Client: The target is a DUF3224 domain-containing protein from Faecalibacterium: MTEHRYQIQVSTQLGMRRGTLTWTEQGSALQGTLHFLHRANPFSGQVCSAGRRAFSGQIQTLVSRIPYQADCVLAGSGLTGTFHTASGDYSIVGEAFGPESTLSEETT
The starting binder is a nanobody: QVQLVESGGGLVQAEGSLRLSCLVSGDIPGNYLMGWYRQAPGKQREFVARIWSTGETNYADSVRGRFTISKDNSKKTLYLQMGSLQPEDTAVYYCRLLSNGDYWGQGTQVTVSS

Computed backbone of the complex, before any changes:
Amino acid sequence: MTEHRYQIQVSTQLGMRRGTLTWTEQGSALQGTLHFLHRANPFSGQVCSAGRRAFSGQIQTLVSRIPYQADCVLAGSGLTGTFHTASGDYSIVGEAFGPESTLSEETT
Amino acid sequence: QVQLVESGGGLVQAEGSLRLSCLVSGDIPGNYLMGWYRQAPGKQREFVARIWSTGETNYADSVRGRFTISKDNSKKTLYLQMGSLQPEDTAVYYCRLLSNGDYWGQGTQVTVSS
Repeated sequence: MTEHRYQIQVSTQLGMRRGTLTWTEQGSALQGTLHFLHRANPFSGQVCSAGRRAFSGQIQTLVSRIPYQADCVLAGSGLTGTFHTASGDYSIVGEAFGPESTLSEETT
Repeated sequence: QVQLVESGGGLVQAEGSLRLSCLVSGDIPGNYLMGWYRQAPGKQREFVARIWSTGETNYADSVRGRFTISKDNSKKTLYLQMGSLQPEDTAVYYCRLLSNGDYWGQGTQVTVSS
């Protein structure tokens, strides 16, 4: 079981917003949590070829829940992708962080 | 297509300073991050500093307080101001842009003599 952790930035209609993606993989399945807009939002999906990850969930906002399908690519320590929603596509960029040593390097 | 070109490396005495530049050619989307990484001979490439398109920065612990990352959006240029340089800072320094793709420059050599 492999655990992944990314700091992310999402381009939204209200500007750039920060969050985190954390997930574990078991075979071709993945399950995780999107920490975004001060909420923890579970998601699930699949490990695909060429470093791709596809997953779906809902983003809890102050007034609604927004369903999404995400398509991401992992390359080295980087993550790029898109949240696809009924209201449009929102780009994601991110970089991996680890438990202790990587967190120390990335918190400053 | 995006290309990155580093410059500003060279030989410098311990406790000295250098400023690295990274010129970006091509279109940059609004959502991105840029950073500097370095690789010493026989070692793995390591993170040095990162700046998000919003201007927020992060630093490796080994350089915090000595190095400053910045960008000039009008010139499409990323900078790394390196101060209080030590021999262990000797490495090839690479510029990176992560946006709709993951782009790396060719690197610039920094050598710090004692």
Where do they meet?

Consultant: Mainly along the target's strands. Numbering each chain sequentially, without an antibody scheme, the binder's Asn31 in CDR1 and Trp52 in CDR2 lie around target Gln9 and Val93. Binder Tyr37, Arg50 and Arg96 surround target Glu95, while Leu98 in CDR3 rests on target Gly78 and Thr80. All structures and binding effects here, however plausible, are computed rather than measured.

Client: What happens with Y32D, W52F and Y59E in the binder?

Consultant: This variant ranks far lower and has no reliable pose. Trp52 originally covers target Gln7, Ile8, Gln9, Arg18, Val93 and Gly94, whereas both tyrosines only graze the target. Shrinking that ring may matter, but the changes cannot be separated.

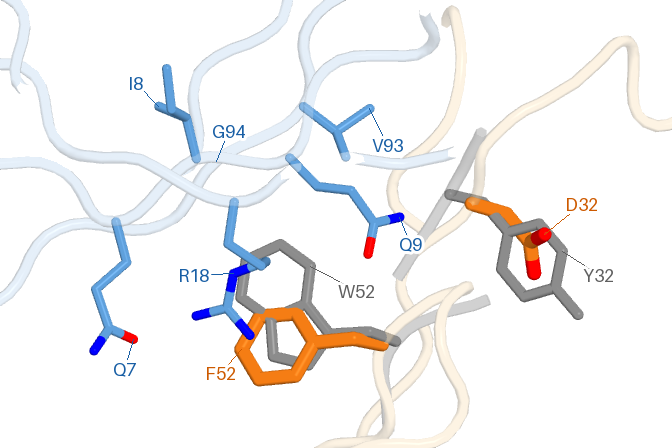
W52F and Y32D overlaid on the starting pose near target Gln9, Arg18 and Val93, with old side chains gray, new ones orange and target residues blue. Only one of the repeated predictions is pictured each time, with dashes for its possible hydrogen bonds; some don't hold up in repeat predictions, and the text doesn't count them.

Client: And L33F, R50V and S99Q?

Consultant: They are predicted to weaken binding greatly. Phe33 in CDR1 extends leucine's contact with target Gly94 to Val93 and Glu95, and Gln99 stays peripheral. In CDR2, however, Val50 gives up arginine's salt bridge to target Glu95, a plausible cost that new backbone hydrogen bonds to target Gln9 may not repay.

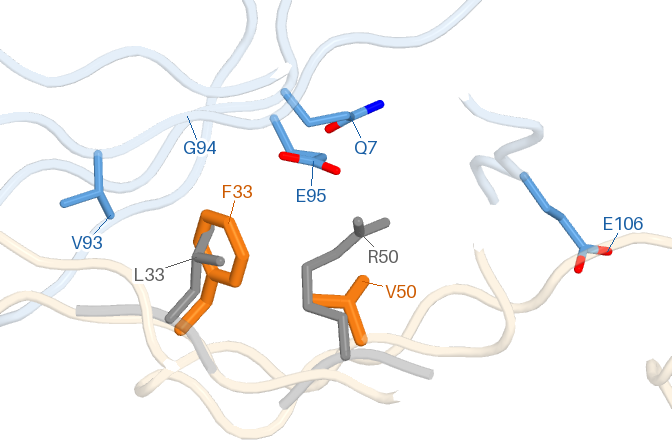
L33F and R50V beside target Val93, Gly94 and Glu95.

Client: What about W52L alone?

Consultant: It is expected to reduce affinity sharply, and no dependable pose emerges. Leucine is still hydrophobic, so the site probably needs the breadth of tryptophan's flat ring, which spans neighboring target strands.

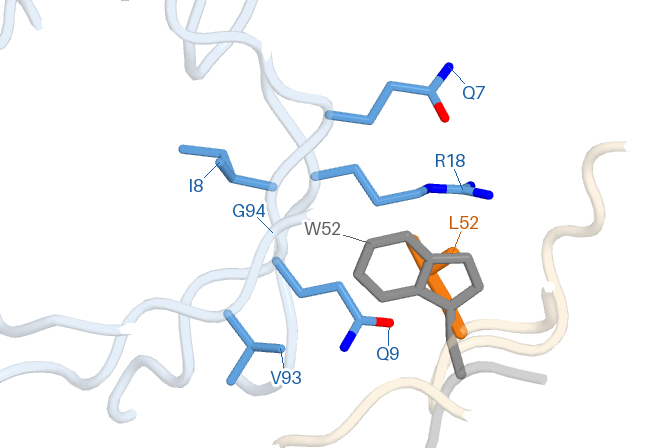
W52L with target Gln7, Gln9, Arg18 and Val93.

Client: How does N31Y fare?

Consultant: It ranks far lower, with the binder's placement uncertain. Asn31 hydrogen-bonds to target Gln9 and Ser91, backbone included, and nestles against Ser11, Met16 and Val93. Its compact amide both donates and accepts hydrogen bonds, in a geometry tyrosine is unlikely to reproduce.

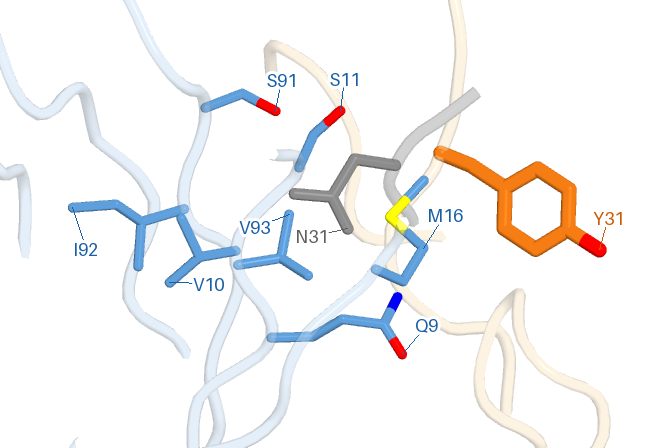
N31Y overlaid on the starting pose by target Gln9, Ser11 and Ser91.

Client: Suppose we combine G30I, N31S and W52T?

Consultant: The combination is predicted to be very harmful and yields no credible pose. Gly30 in CDR1 only brushes target Met16. Serine and threonine are polar, but presumably too short to replace Asn31's bonds and Trp52's packing.

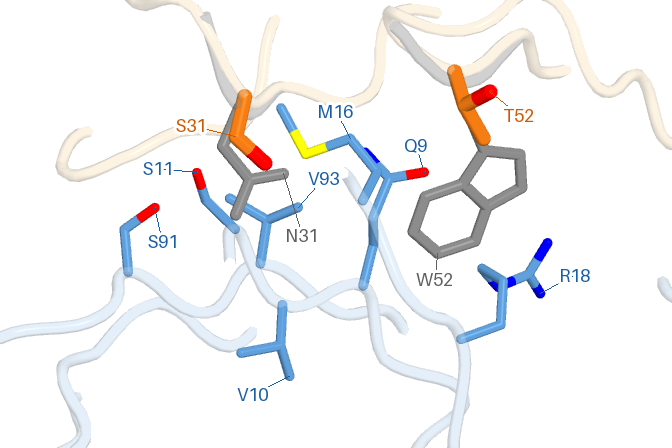
N31S and W52T overlaid on the starting pose near target Gln9, Arg18 and Ser91.

Client: What does L98I do?

Consultant: It is expected to enhance affinity, and this variant becomes the current lead. Leucine's packing on target Gly78 and Thr80 gives way to lighter contact that also reaches Leu79, Val93 and Gly94. Binder Leu33 gains target Val93, and binder Arg50 gains a salt bridge to target Glu105. Isoleucine's branching near the backbone may seat the binder better.

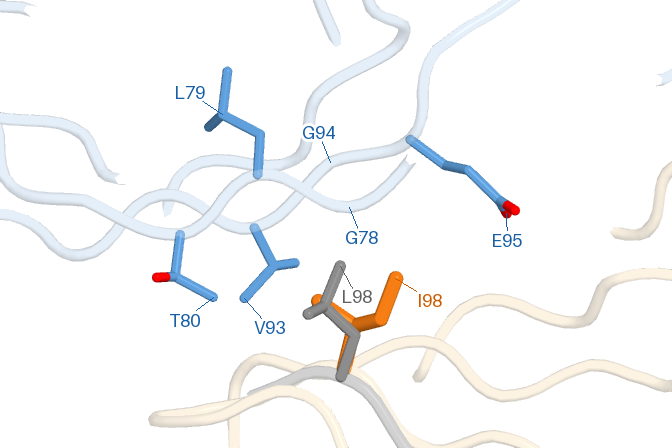
L98I among target Gly78, Thr80 and Val93.

Client: On that lead, what about G30I, W52A and G101A?

Consultant: The variant ranks far lower and lacks a trustworthy pose. The glycines make only glancing contact, with target Met16 and Thr80 respectively. Removing Trp52's ring is the likely problem, given W52L, though the other changes may contribute.

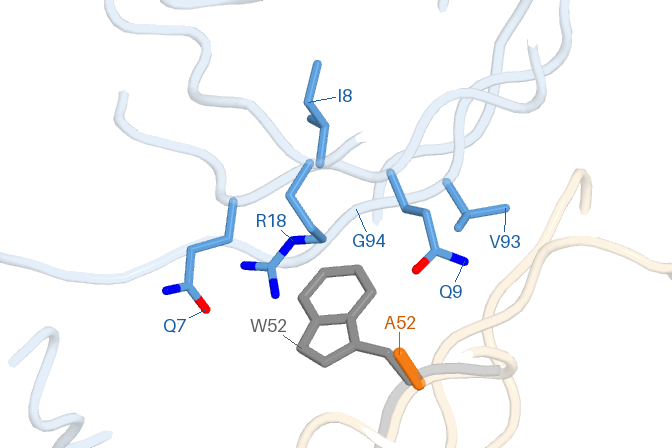
W52A overlaid on the lead's pose by target Gln7, Gln9 and Arg18.

Client: And G101R by itself?

Consultant: It is predicted to weaken binding. Gly101 in CDR3 skims target Thr80, whereas arginine finds no lasting partner, and the bridge from binder Arg50 to target Glu105 disappears. Glycine's flexibility may suit this loop, but the contacts do not settle the cause.

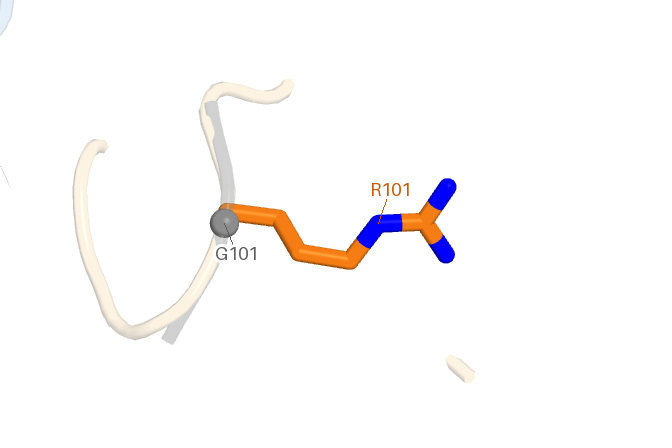
G101R, with no target residue near enough to be drawn.

Client: How about R50Y?

Consultant: Affinity is expected to fall. Tyrosine keeps the hydrogen bond to target Gln7 and lies against Glu95, but cannot form arginine's salt bridges to Glu95 and Glu105. As with the valine variant, this suggests that the acidic patch prefers a positive charge.

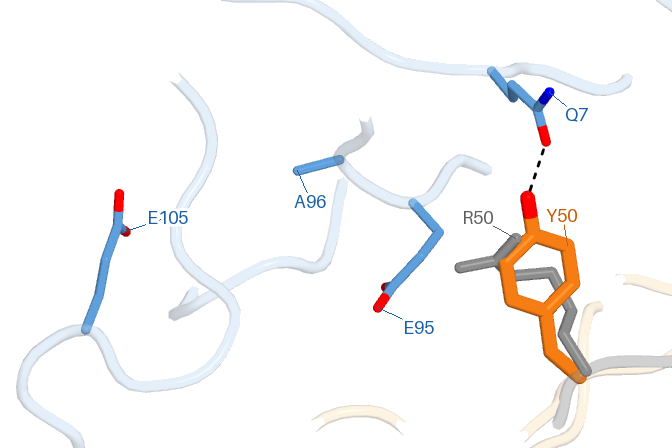
R50Y facing target Gln7, Glu95 and Glu105.

Client: What comes of N31K with D102F?

Consultant: Together they rank far lower. In CDR3, Phe102 packs against target Val73, Ala75, Gly78, Leu79 and Thr80, a patch aspartate hardly reaches. But Lys31 retains only target Met16, losing the hydrogen bonds to Gln9 and Ser91, and binder Arg96 lets go of target Ser77. Those losses may mask any benefit from phenylalanine.

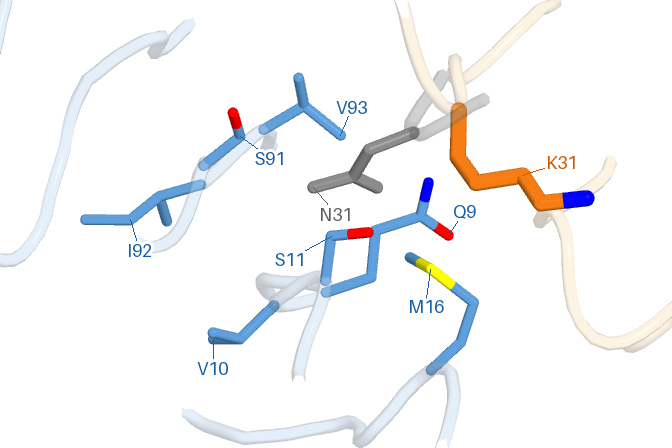
N31K near target Gln9, Met16 and Ser91.

Client: And G30W, N31M and W52Q?

Consultant: They are predicted to weaken binding severely, leaving no convincing pose. Methionine lacks Asn31's amide, glutamine lacks Trp52's ring, and tryptophan adds bulk near target Met16. Any of these could contribute.

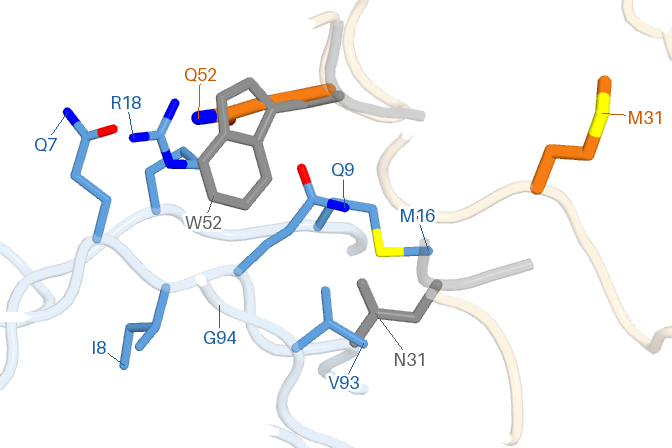
W52Q and N31M overlaid on the lead's pose near target Gln9, Met16 and Val93.

Client: What if N58K accompanies G101R?

Consultant: That pair ranks lower. Asn58 in CDR2 lightly touches target Gln7 and Glu106, while lysine holds no steady contact despite the nearby acids. Arg101 only grazes target Thr80, and binder Arg50 again loses target Glu105. Since G101R is unfavorable alone, lysine's own effect is unclear.

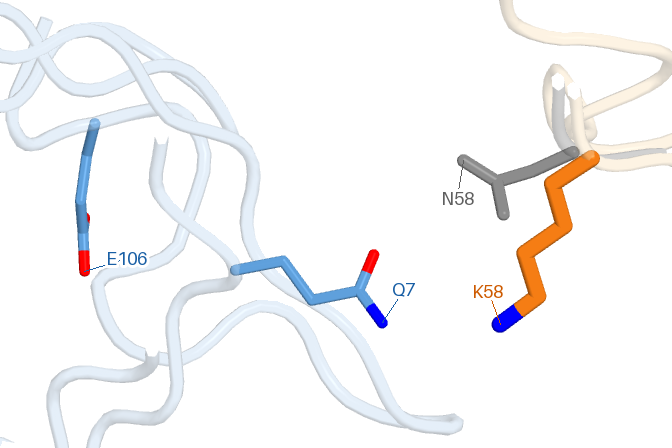
N58K with target Gln7 and Glu106.

Client: How do G30S, E56D and I98L compare?

Consultant: They are expected to reduce affinity. Ser30 brushes target Met16 as glycine does, and Asp56 in CDR2 preserves the salt bridge to target Arg18. Leu98 returns to target Gly78 and Thr80, while binder Leu33 loses target Val93. Undoing L98I is a likely cause, though it is not isolated here.

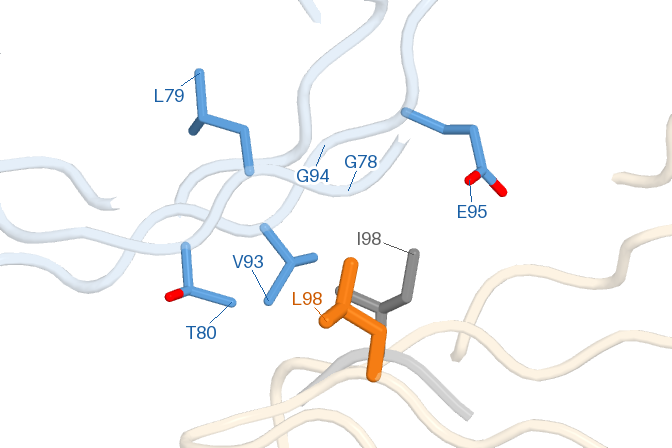
I98L beside target Gly78, Thr80 and Val93.

Client: What about N31F, R50Y and W52I?

Consultant: This set is predicted to be very harmful, and the pose is unresolved. It removes the amide that bonds to target Gln9 and Ser91, the charge facing Glu95, and the ring over the strands. Hydrophobic replacements apparently cannot stand in for them all.

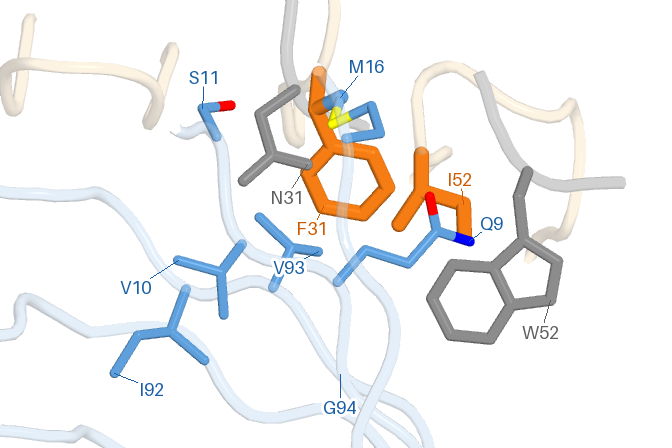
N31F and W52I overlaid on the lead's pose near target Gln9, Met16 and Val93.

Client: And G55D with N58Q?

Consultant: The pair is predicted to strengthen binding, so both changes join the current lead. Position 55 in CDR2 has no stable target contact before or after. Gln58, a methylene longer than asparagine, turns a faint touch into hydrogen bonds with target Gln7 and the backbone of Glu105, against which it also packs. That reach may explain the gain, although Asp55 could help indirectly.

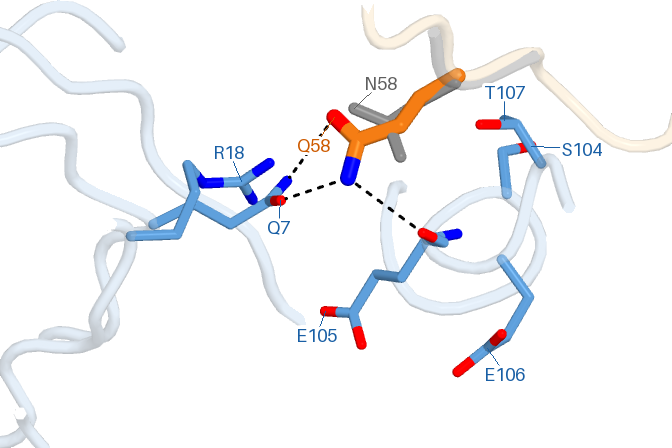
N58Q with target Gln7, Glu105 and Glu106.

Client: What do G30S, M34L and D102V do?

Consultant: This variant ranks higher and becomes the current lead. Ser30 still skims target Met16, position 34 in CDR1 stays off the target, and Val102 packs on target Ala75, as aspartate does in the previous lead. The pose shifts: binder Ile98 settles onto target Val93, Leu33 leaves target Val93 and Gly94, and Arg96 loses a hydrogen bond to target Ala75's backbone. Valine may suit that nonpolar spot better than a charge, but no single change can take the credit.

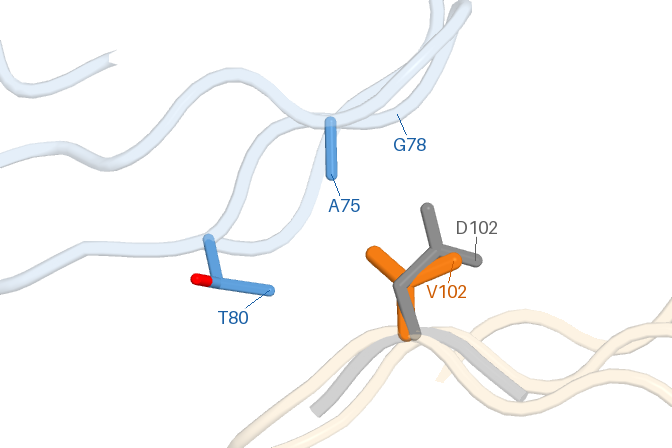
D102V near target Ala75, Gly78 and Thr80.

Client: Which design is best overall?

Consultant: That last variant, which carries G30S, M34L, G55D, N58Q, L98I and D102V. It ranks far higher than the start and has a confidently predicted interface.
Its sequence is: QVQLVESGGGLVQAEGSLRLSCLVSGDIPSNYLLGWYRQAPGKQREFVARIWSTDETQYADSVRGRFTISKDNSKKTLYLQMGSLQPEDTAVYYCRLISNGVYWGQGTQVTVSS

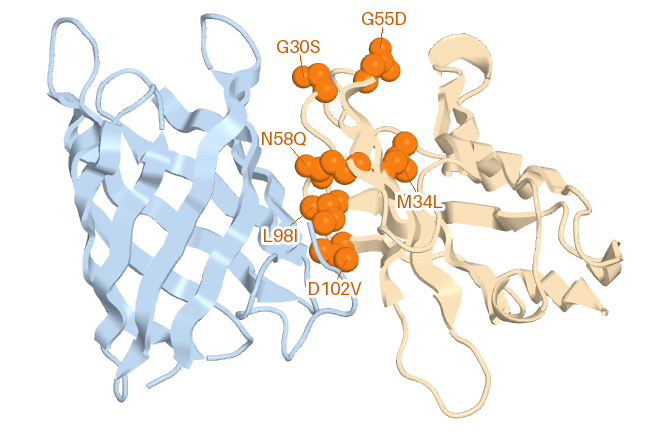
The whole final complex, with the target pale blue, the binder pale orange and side chains that differ from the start as orange spheres.

Client: So what does this target want from a binder?

Consultant: The predictions favor a compact amide, Asn31, bonding to target Gln9 and Ser91, and a broad aromatic ring, Trp52, across the strands. They also favor a positive Arg50 at target Glu95, which binder Tyr37 and Arg96 engage too. The final model keeps these, along with Ser53 bonding to target Gln9, Thr54 on target Met16, and acidic Glu56 paired with target Arg18.

The predicted gains come from modest changes around that core. Ile98, which ends up on target Val93, has the clearest support. Gln58 reaching target Gln7 and Val102 on target Ala75 are favored only in combination with other changes. Avoid shrinking Trp52, replacing Asn31, neutralizing Arg50 or putting arginine at binder position 101, since every variant that does so ranks lower.